Interviewer: The site on this target, a DUF1801 domain-containing protein from Microcella daejeonensis, mixes greasy strand residues and a loop tryptophan with arginines and a lysine. How does a small helical binder cover the nonpolar parts while satisfying the polar groups among them? Here are the sequences.

Target: MSADEVEGFIAGLPAPQRETMAALCAVIRGSDARLTESIAWGAPSFSLDDHLFTTGIDRRSGRVRLVLHSGARSTLAMRGRIDDATGMLEWKSDDRAVLHLADAAGVEAAQPALTALLREWVAAVGKGPAPEAGVEQGGASGDPA

Starting minibinder: MSEEEKIKRKIFKEFLEDLREVIEEAIKNGASEEAIKFVVGYVKAEYMVELGPKTFEKYKKALNQ

The predicted pose of the binder on its target:
């Protein structure tokens, strides 16, 4: 029922935000067919293994916000690995960034750059942690040592 | 406890206070249960961004004692 929950959430929004959120969610769905959708942190959120792209409404501006991250189970440093085609990312930490969209026209105008950004984010997450994190895991386990 | 951890705990405390205030105001204004759920969601998303999802969920679970 996760897609039904997302549709229900969108249908309940005021018209300007509804159209903007619907357009954003469509772009996210189009970026990678493997993404699943649900409500998390009070808004539509998109996952592979864990959540990657979580939408929201900024209370002060009313703008739609998109959070790019790697979920609640772990942190993954992304900042040095992303060439932001949108130029709109605001990095909150090395592991997460946000962007804001004023309206559906803004989503449509940003669509090619946004699609490229989301695909790049998915690809970077799929490569996993940086080598030093993987080296520590390998060195600490009951491997040959 | 690190200074970073102290700051994060303070932000989570602010989340709880902000959430209480928003709910109280919504009830005072006659908001429906559905409208209250939306505004609760907006506050949750805001603080998930500020703390990061891992920290936010960690502190949320701790409330469930």
């Amino acid at each position: 029922m996760s897609a039904d929950e997302v549709e229900g959430f969108i249908a309940g929004l005021p018209a300007p935000q509804r159209e903007t959120m619907a357009a954003l969610c469509a772009v996210i769905r189009g970026s990678d067919a493997r993404l699943t959708e649900s409500i998390a942190w009070g808004a539509p959120s998109f996952s592979l293994d864990d959540h990657l792209f979580t939408t929201g409404i900024d209370r002060r501006s009313g703008r739609v916000r998109l959070v790019l991250h790697s979920g609640a189970r772990s942190t993954l440093a992304m900042r040095g690995r992303i060439d932001d085609a949108t130029g709109m990312l605001e990095w909150k930490s090395d592991d997460r960034a946000v962007l804001h969209l004023a309206d559906a026209a803004g989503v449509e105008a940003a669509q090619p750059a946004l699609t490229a950004l989301l695909r790049e984010w998915v690809a970077a997450v799929g490569k996993g942690p940086a080598p030093e994190a993987g080296v520590e895991q390998g060195g600490a386990s009951g491997d040959p040592a | 406890m690190s200074e970073e951890e102290k700051i994060k705990r303070k932000i989570f405390k602010e989340f709880l206070e902000d959430l209480r205030e928003v709910i109280e105001e919504a009830i005072k204004n006659g908001a429906s249960e559905e409208a209250i759920k939306f505004v609760v969601g907006y506050v949750k998303a805001e603080y998930m961004v500020e703390l990061g999802p891992k920290t936010f969920e960690k502190y949320k679970k701790a409330l469930n004692q």

Designer: Its 65 residues meet the site mainly through the second and third helices. Every structure and outcome here comes from computation, with nothing measured. Each variant is compared with the reference, meaning the best design up to that point.

Interviewer: Take p.Val22Thr, in the binder's first helix. What happens?

Designer: It scores level with the reference, which stays. Valine only grazes the target's Arg59, and threonine, similar in shape but carrying a hydroxyl, does the same. So marginal a contact seems indifferent to the added polarity.

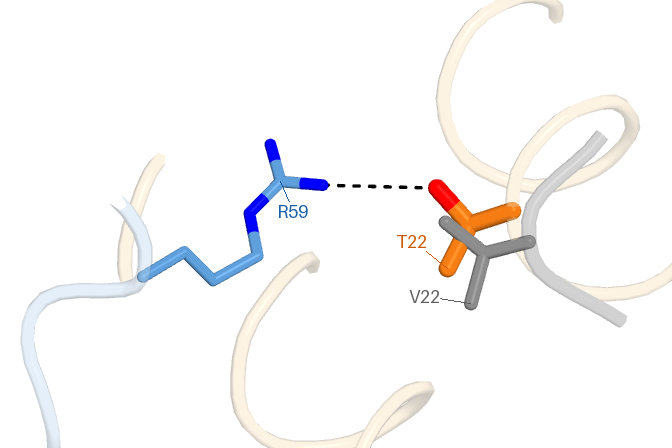
The swap p.Val22Thr beside target Arg59, with the old side chain gray, the new one orange and target residues blue. Only one of the repeated predictions is pictured each time, with dashes for its possible hydrogen bonds; the discussion ignores those that don't recur across predictions.

Interviewer: What about p.Val49Trp, in the second helix?

Designer: The calculation strongly disfavors it. Valine nestles among the target's Arg65, Val67, Lys92 and Val98. Tryptophan keeps Val67 and the backbone hydrogen bond to Arg96, but its bulk shifts toward Trp41, Thr54 and His69. Meanwhile the binder's Met48 loses Thr54 and Val67, so the large ring probably crowds out its neighbor.

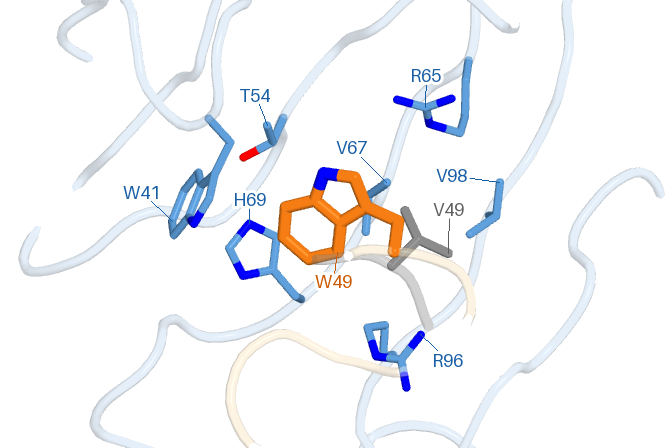
The swap p.Val49Trp with target Trp41, Thr54, Arg65, Val67, His69, Arg96 and Val98.

Interviewer: And p.Glu46Ile, on the same helix?

Designer: That ranks far worse. Glutamate forms a salt bridge with the target's Arg59, which isoleucine cannot do. The variant has no reliably predicted placement, so I can only infer that the charge pair helps position the helix.

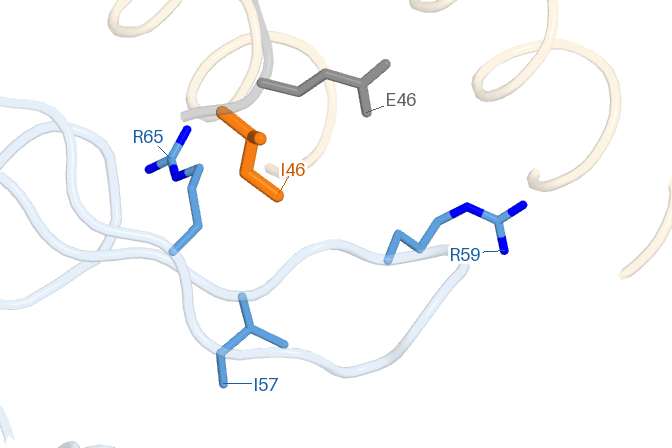
The swap p.Glu46Ile with target Ile57, Arg59 and Arg65.

Interviewer: How does p.Lys54Glu, a charge reversal in the third helix, fare?

Designer: It scores far below the reference. Lysine lies along the target's Ala72 and Ser74. Glutamate keeps both, reaches Arg73 and hydrogen-bonds to Thr75, including its backbone. Those contacts look like gains and don't explain the result.

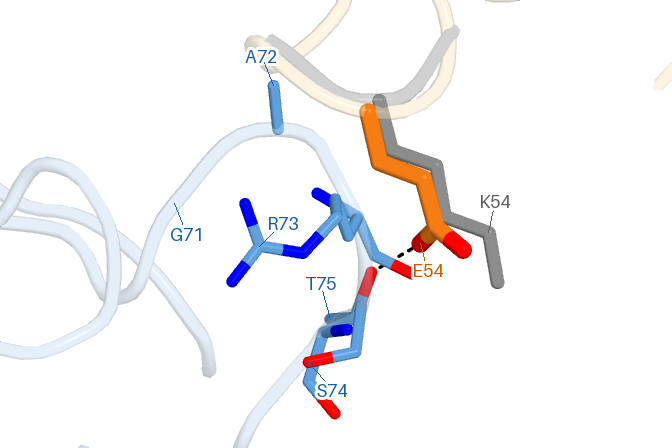
The swap p.Lys54Glu with the target loop from Gly71 to Thr75.

Interviewer: What does p.Leu51Arg do at the end of the second helix?

Designer: It is heavily disfavored by the calculation. Leucine merely brushes the target's Arg96, and with arginine the model finds no convincing arrangement of the complex. A positive charge near Arg96 may be repelled, or leucine may support the binder's own fold.

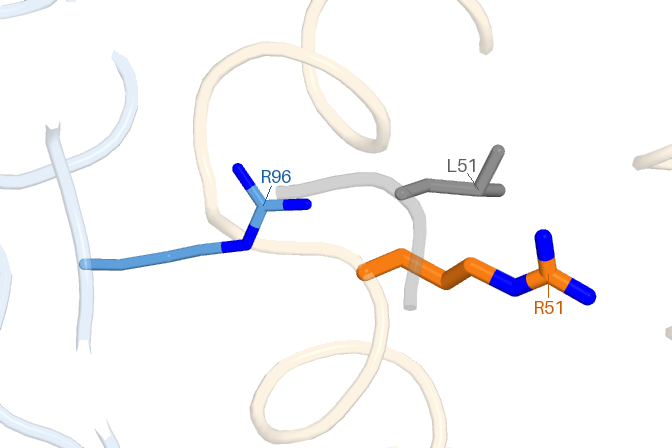
The swap p.Leu51Arg, laid onto the earlier design's pose, with target Arg96.

Interviewer: What comes of shortening both side chains in p.Val22Ala + p.Glu57Asp?

Designer: The pair ranks worse. Alanine still skims the target's Arg59, and aspartate, in the third helix, retains glutamate's hydrogen bond to Trp41 and its contact with Trp41 and Ala72. Elsewhere the binder's Lys44 gains Trp41, while its Val49 loses Val67. That suggests a small shift in seating, which I can't assign to either swap.

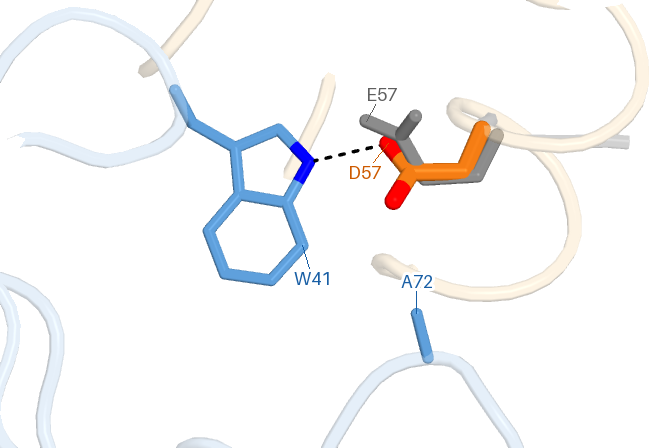
The swap p.Glu57Asp with target Trp41 and Ala72.

Interviewer: And p.Tyr42His + p.Pro53Val?

Designer: This variant falls far below the reference. Tyrosine, in the second helix, rests against the target's Ile57 and Arg59. Proline, at the start of the third, fits against Trp41, His69, Gly71 and Ala72. With both replaced, the binder's position is too uncertain to read contacts from, and either swap could be responsible.

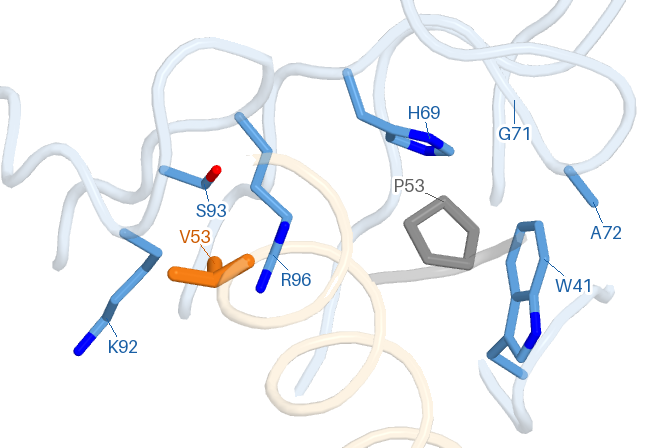
The swap p.Pro53Val, laid onto the earlier design's pose, with target residues including Trp41, His69, Gly71 and Ala72.

Interviewer: How about p.Pro53Thr alone?

Designer: It ranks far worse, again without a trustworthy docking. Here the loss belongs to position 53. Proline's compact ring probably suits the space beside the target's Trp41 while fixing the backbone where the helix begins. Branched threonine or valine would not reproduce that, though the valine is never seen alone.

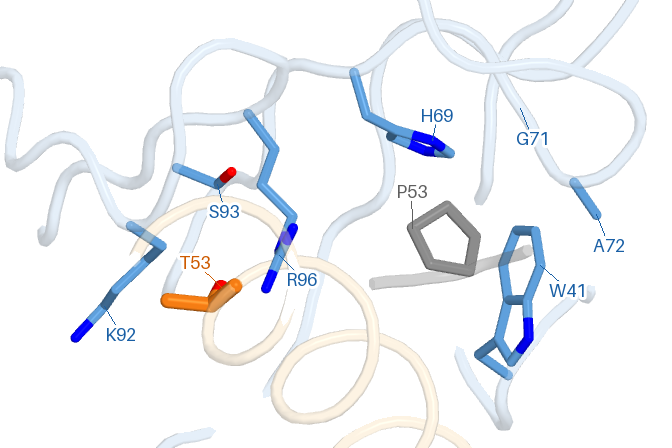
The swap p.Pro53Thr, laid onto the earlier design's pose, with target residues including Trp41, His69, Gly71 and Ala72.

Interviewer: Farther along that helix, what about p.Phe56Tyr + p.Glu57Lys?

Designer: The calculation disfavors it by a wide margin. Tyrosine stays against the target's Trp41, as phenylalanine does. Lysine keeps Ala72 but gives up both the hydrogen bond and the packing with Trp41. Unlike a carboxylate, it cannot accept a bond from the indole NH. That is a plausible cause, although tyrosine's hydroxyl may also cost something.

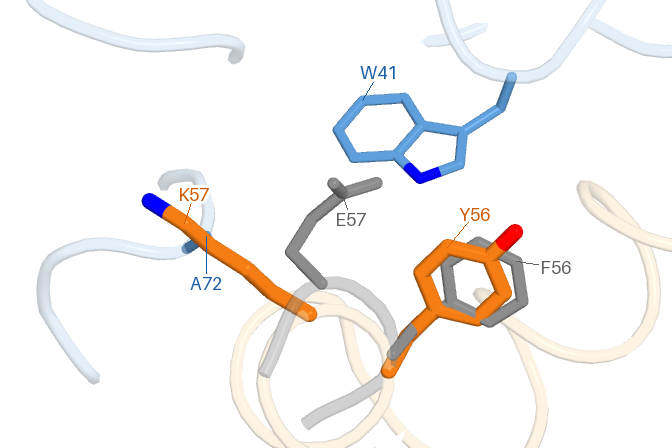
The swaps p.Phe56Tyr + p.Glu57Lys with target Trp41 and Ala72.

Interviewer: Where does p.Ala45Leu, midway along the second helix, land?

Designer: Far below the reference. Alanine makes only glancing contact with the target's Trp41 and Arg65, whereas leucine reaches Gly56 and Val67. Extra packing sounds useful, but leucine may cover polar backbone groups there without offering them a hydrogen bond.

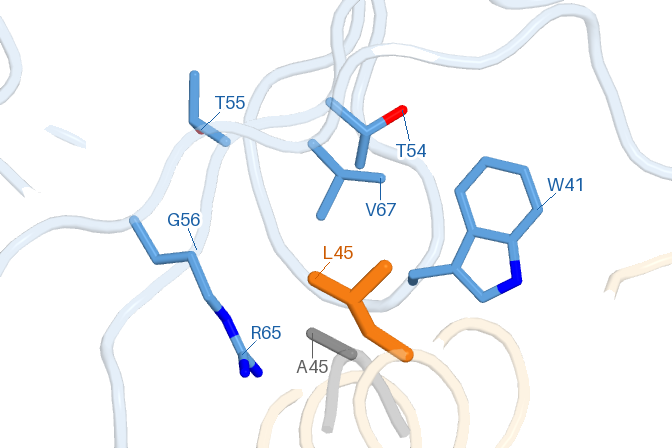
The swap p.Ala45Leu with target Trp41, Thr54, Thr55, Gly56, Arg65 and Val67.

Interviewer: And p.Met48Val, a turn later?

Designer: It ranks much worse. Methionine stretches across the target's Trp41, Thr54 and Val67, while valine reaches only Trp41. The binder's Val49 also loses Val98. Its Tyr42 gains Leu13 and its Lys44 gains Trp41, apparently without compensating. Methionine's flexible length seems to matter for reaching the strands.

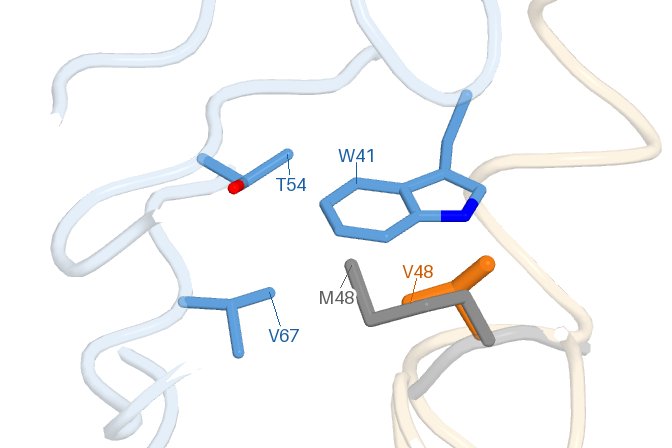
The swap p.Met48Val with target Trp41, Thr54 and Val67.

Interviewer: What does p.Tyr42Leu do?

Designer: It scores above the reference and takes its place. Leucine keeps tyrosine's contacts with the target's Ile57 and Arg59, and the binder's Phe38 trades Gly12 for Leu13. A smaller aliphatic side chain may let this end of the helix settle closer, giving Phe38 a more substantial hydrophobic partner.

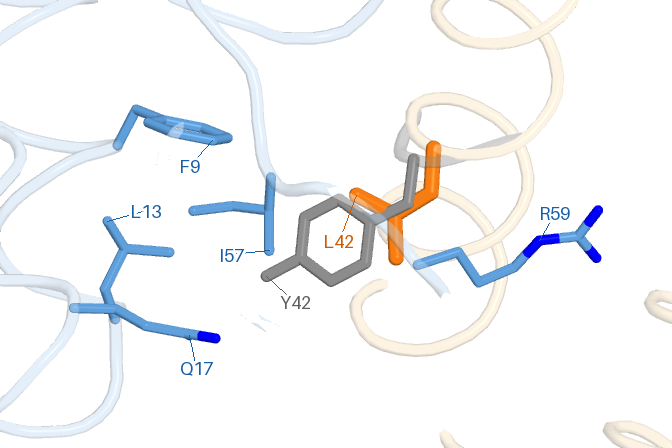
The swap p.Tyr42Leu with target Phe9, Leu13, Gln17, Ile57 and Arg59.

Interviewer: With Leu42 in place, how does p.Lys44Glu + p.Ala45Asn compare?

Designer: The pair is favored by the calculation, and both swaps join the reference. Lys44 has no consistent target contact, but glutamate leans on the target's Trp41. Asparagine turns alanine's faint touch into hydrogen bonds with Arg65 and the backbones of Trp41 and Thr55. The binder's Lys54 also gains Arg73 and Thr75, though its Met48 loses Val67 and its Val49 loses Val98.

An amide can both donate and accept hydrogen bonds, which may be why asparagine fits where leucine does not. Still, the swaps come together, so neither can take the credit alone.

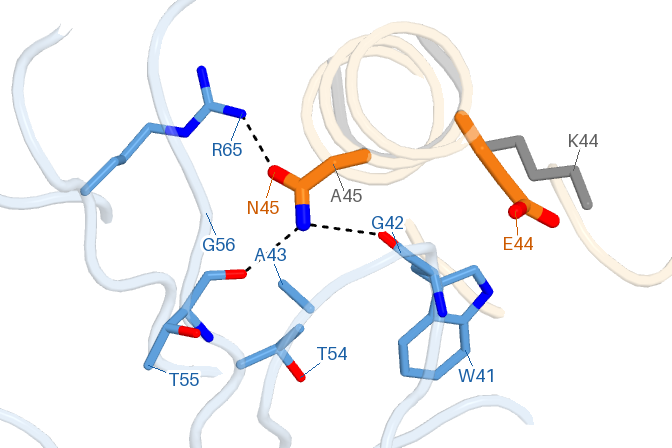
The swaps p.Lys44Glu + p.Ala45Asn with target Trp41, Gly42, Ala43, Thr54, Thr55, Gly56 and Arg65.

Interviewer: What about p.Leu51Lys on that background?

Designer: It scores far below the new reference. Lysine, like leucine, hardly meets the target's Arg96. The binder's Asn45 gains a backbone-to-backbone bond with Trp41 and its Val49 gains Arg65, while its Lys54 loses Thr75. These shifts explain little. Since arginine also fares badly here, charge repulsion or the loss of leucine's support within the binder remains plausible.

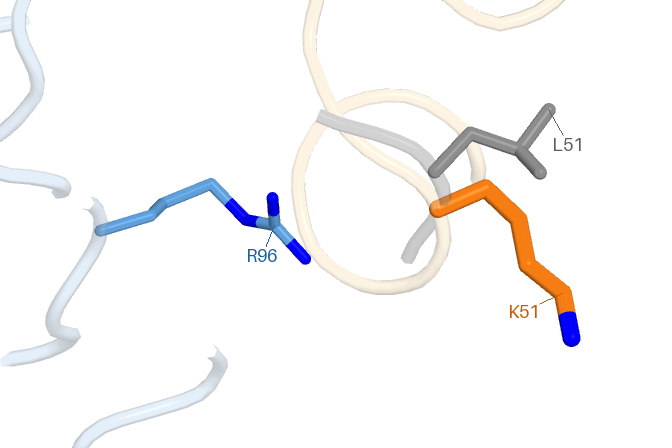
The swap p.Leu51Lys with target Arg96.

Interviewer: And p.Gly52Val + p.Lys54Pro, around the turn into the third helix?

Designer: That ranks far worse. Valine, like glycine, only skirts the target's Arg96. Proline keeps Arg73 and Ser74 but loses lysine's contact with Ala72 and Thr75. The binder's Glu50 loses its salt bridge to Lys92 and its backbone bond to Arg96, and its Val49 loses Val67, although its Asn45 gains a backbone bond with Trp41. Both swaps restrict the backbone, so either might distort the turn.

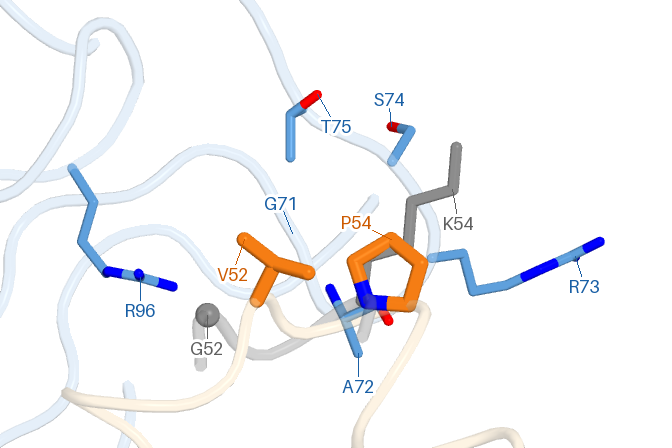
The swaps p.Gly52Val + p.Lys54Pro with target Gly71 to Thr75 and Arg96.

Interviewer: How does p.Glu50Gln, in the second helix, come out?

Designer: It ranks about even, and the reference keeps glutamate. Neutral glutamine gives up the salt bridge to the target's Lys92 but holds the backbone hydrogen bond to Arg96, while the binder's Val49 loses Val67. This charge pair seems to contribute little, unlike the one at Glu46.

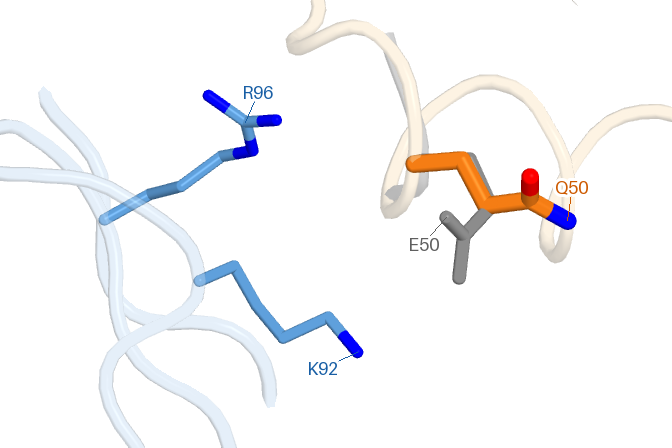
The swap p.Glu50Gln with target Lys92 and Arg96.

Interviewer: Which design is best overall?

Designer: The one carrying p.Tyr42Leu + p.Lys44Glu + p.Ala45Asn. It ranks far better than the start and its interface is confidently predicted, though whether it really binds is unknown.

Final sequence: MSEEEKIKRKIFKEFLEDLREVIEEAIKNGASEEAIKFVVGLVENEYMVELGPKTFEKYKKALNQ

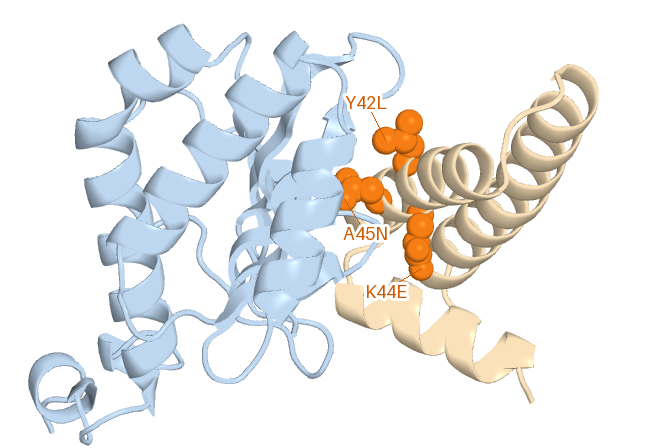
The whole final complex, with the target pale blue, the binder pale orange and side chains that differ from the start as orange spheres.

Interviewer: So what does this target want from a binder?

Designer: The predictions favor nonpolar side chains of well-matched size along the second helix. Binder Phe38 covers the target's Phe9 and Leu13, Leu42 lies beside Arg59, long Met48 spans Trp41 and Thr54, and compact Val49 meets Val67 and Lys92. Between them, the predictions favor Glu46 paired with Arg59, which binder Asp18 also engages, and the combination of Glu44 with a hydrogen-bonding Asn45.

In the third helix, they favor keeping Pro53, Phe56 and Glu57 around the target's Trp41, with Lys54 along the loop from Ala72 to Thr75. Threonine at binder position 22 and glutamine at 50 are tolerated.

The calculation argues against leucine at 45, isoleucine at 46, shortening 48, a large ring at 49, positive charge at 51, replacing Pro53, glutamate at 54 and stiffening the turn at 52 and 54 together. Several of these add contacts yet rank worse, so the fit and chemistry of a contact appear to matter more than simply touching more of the target.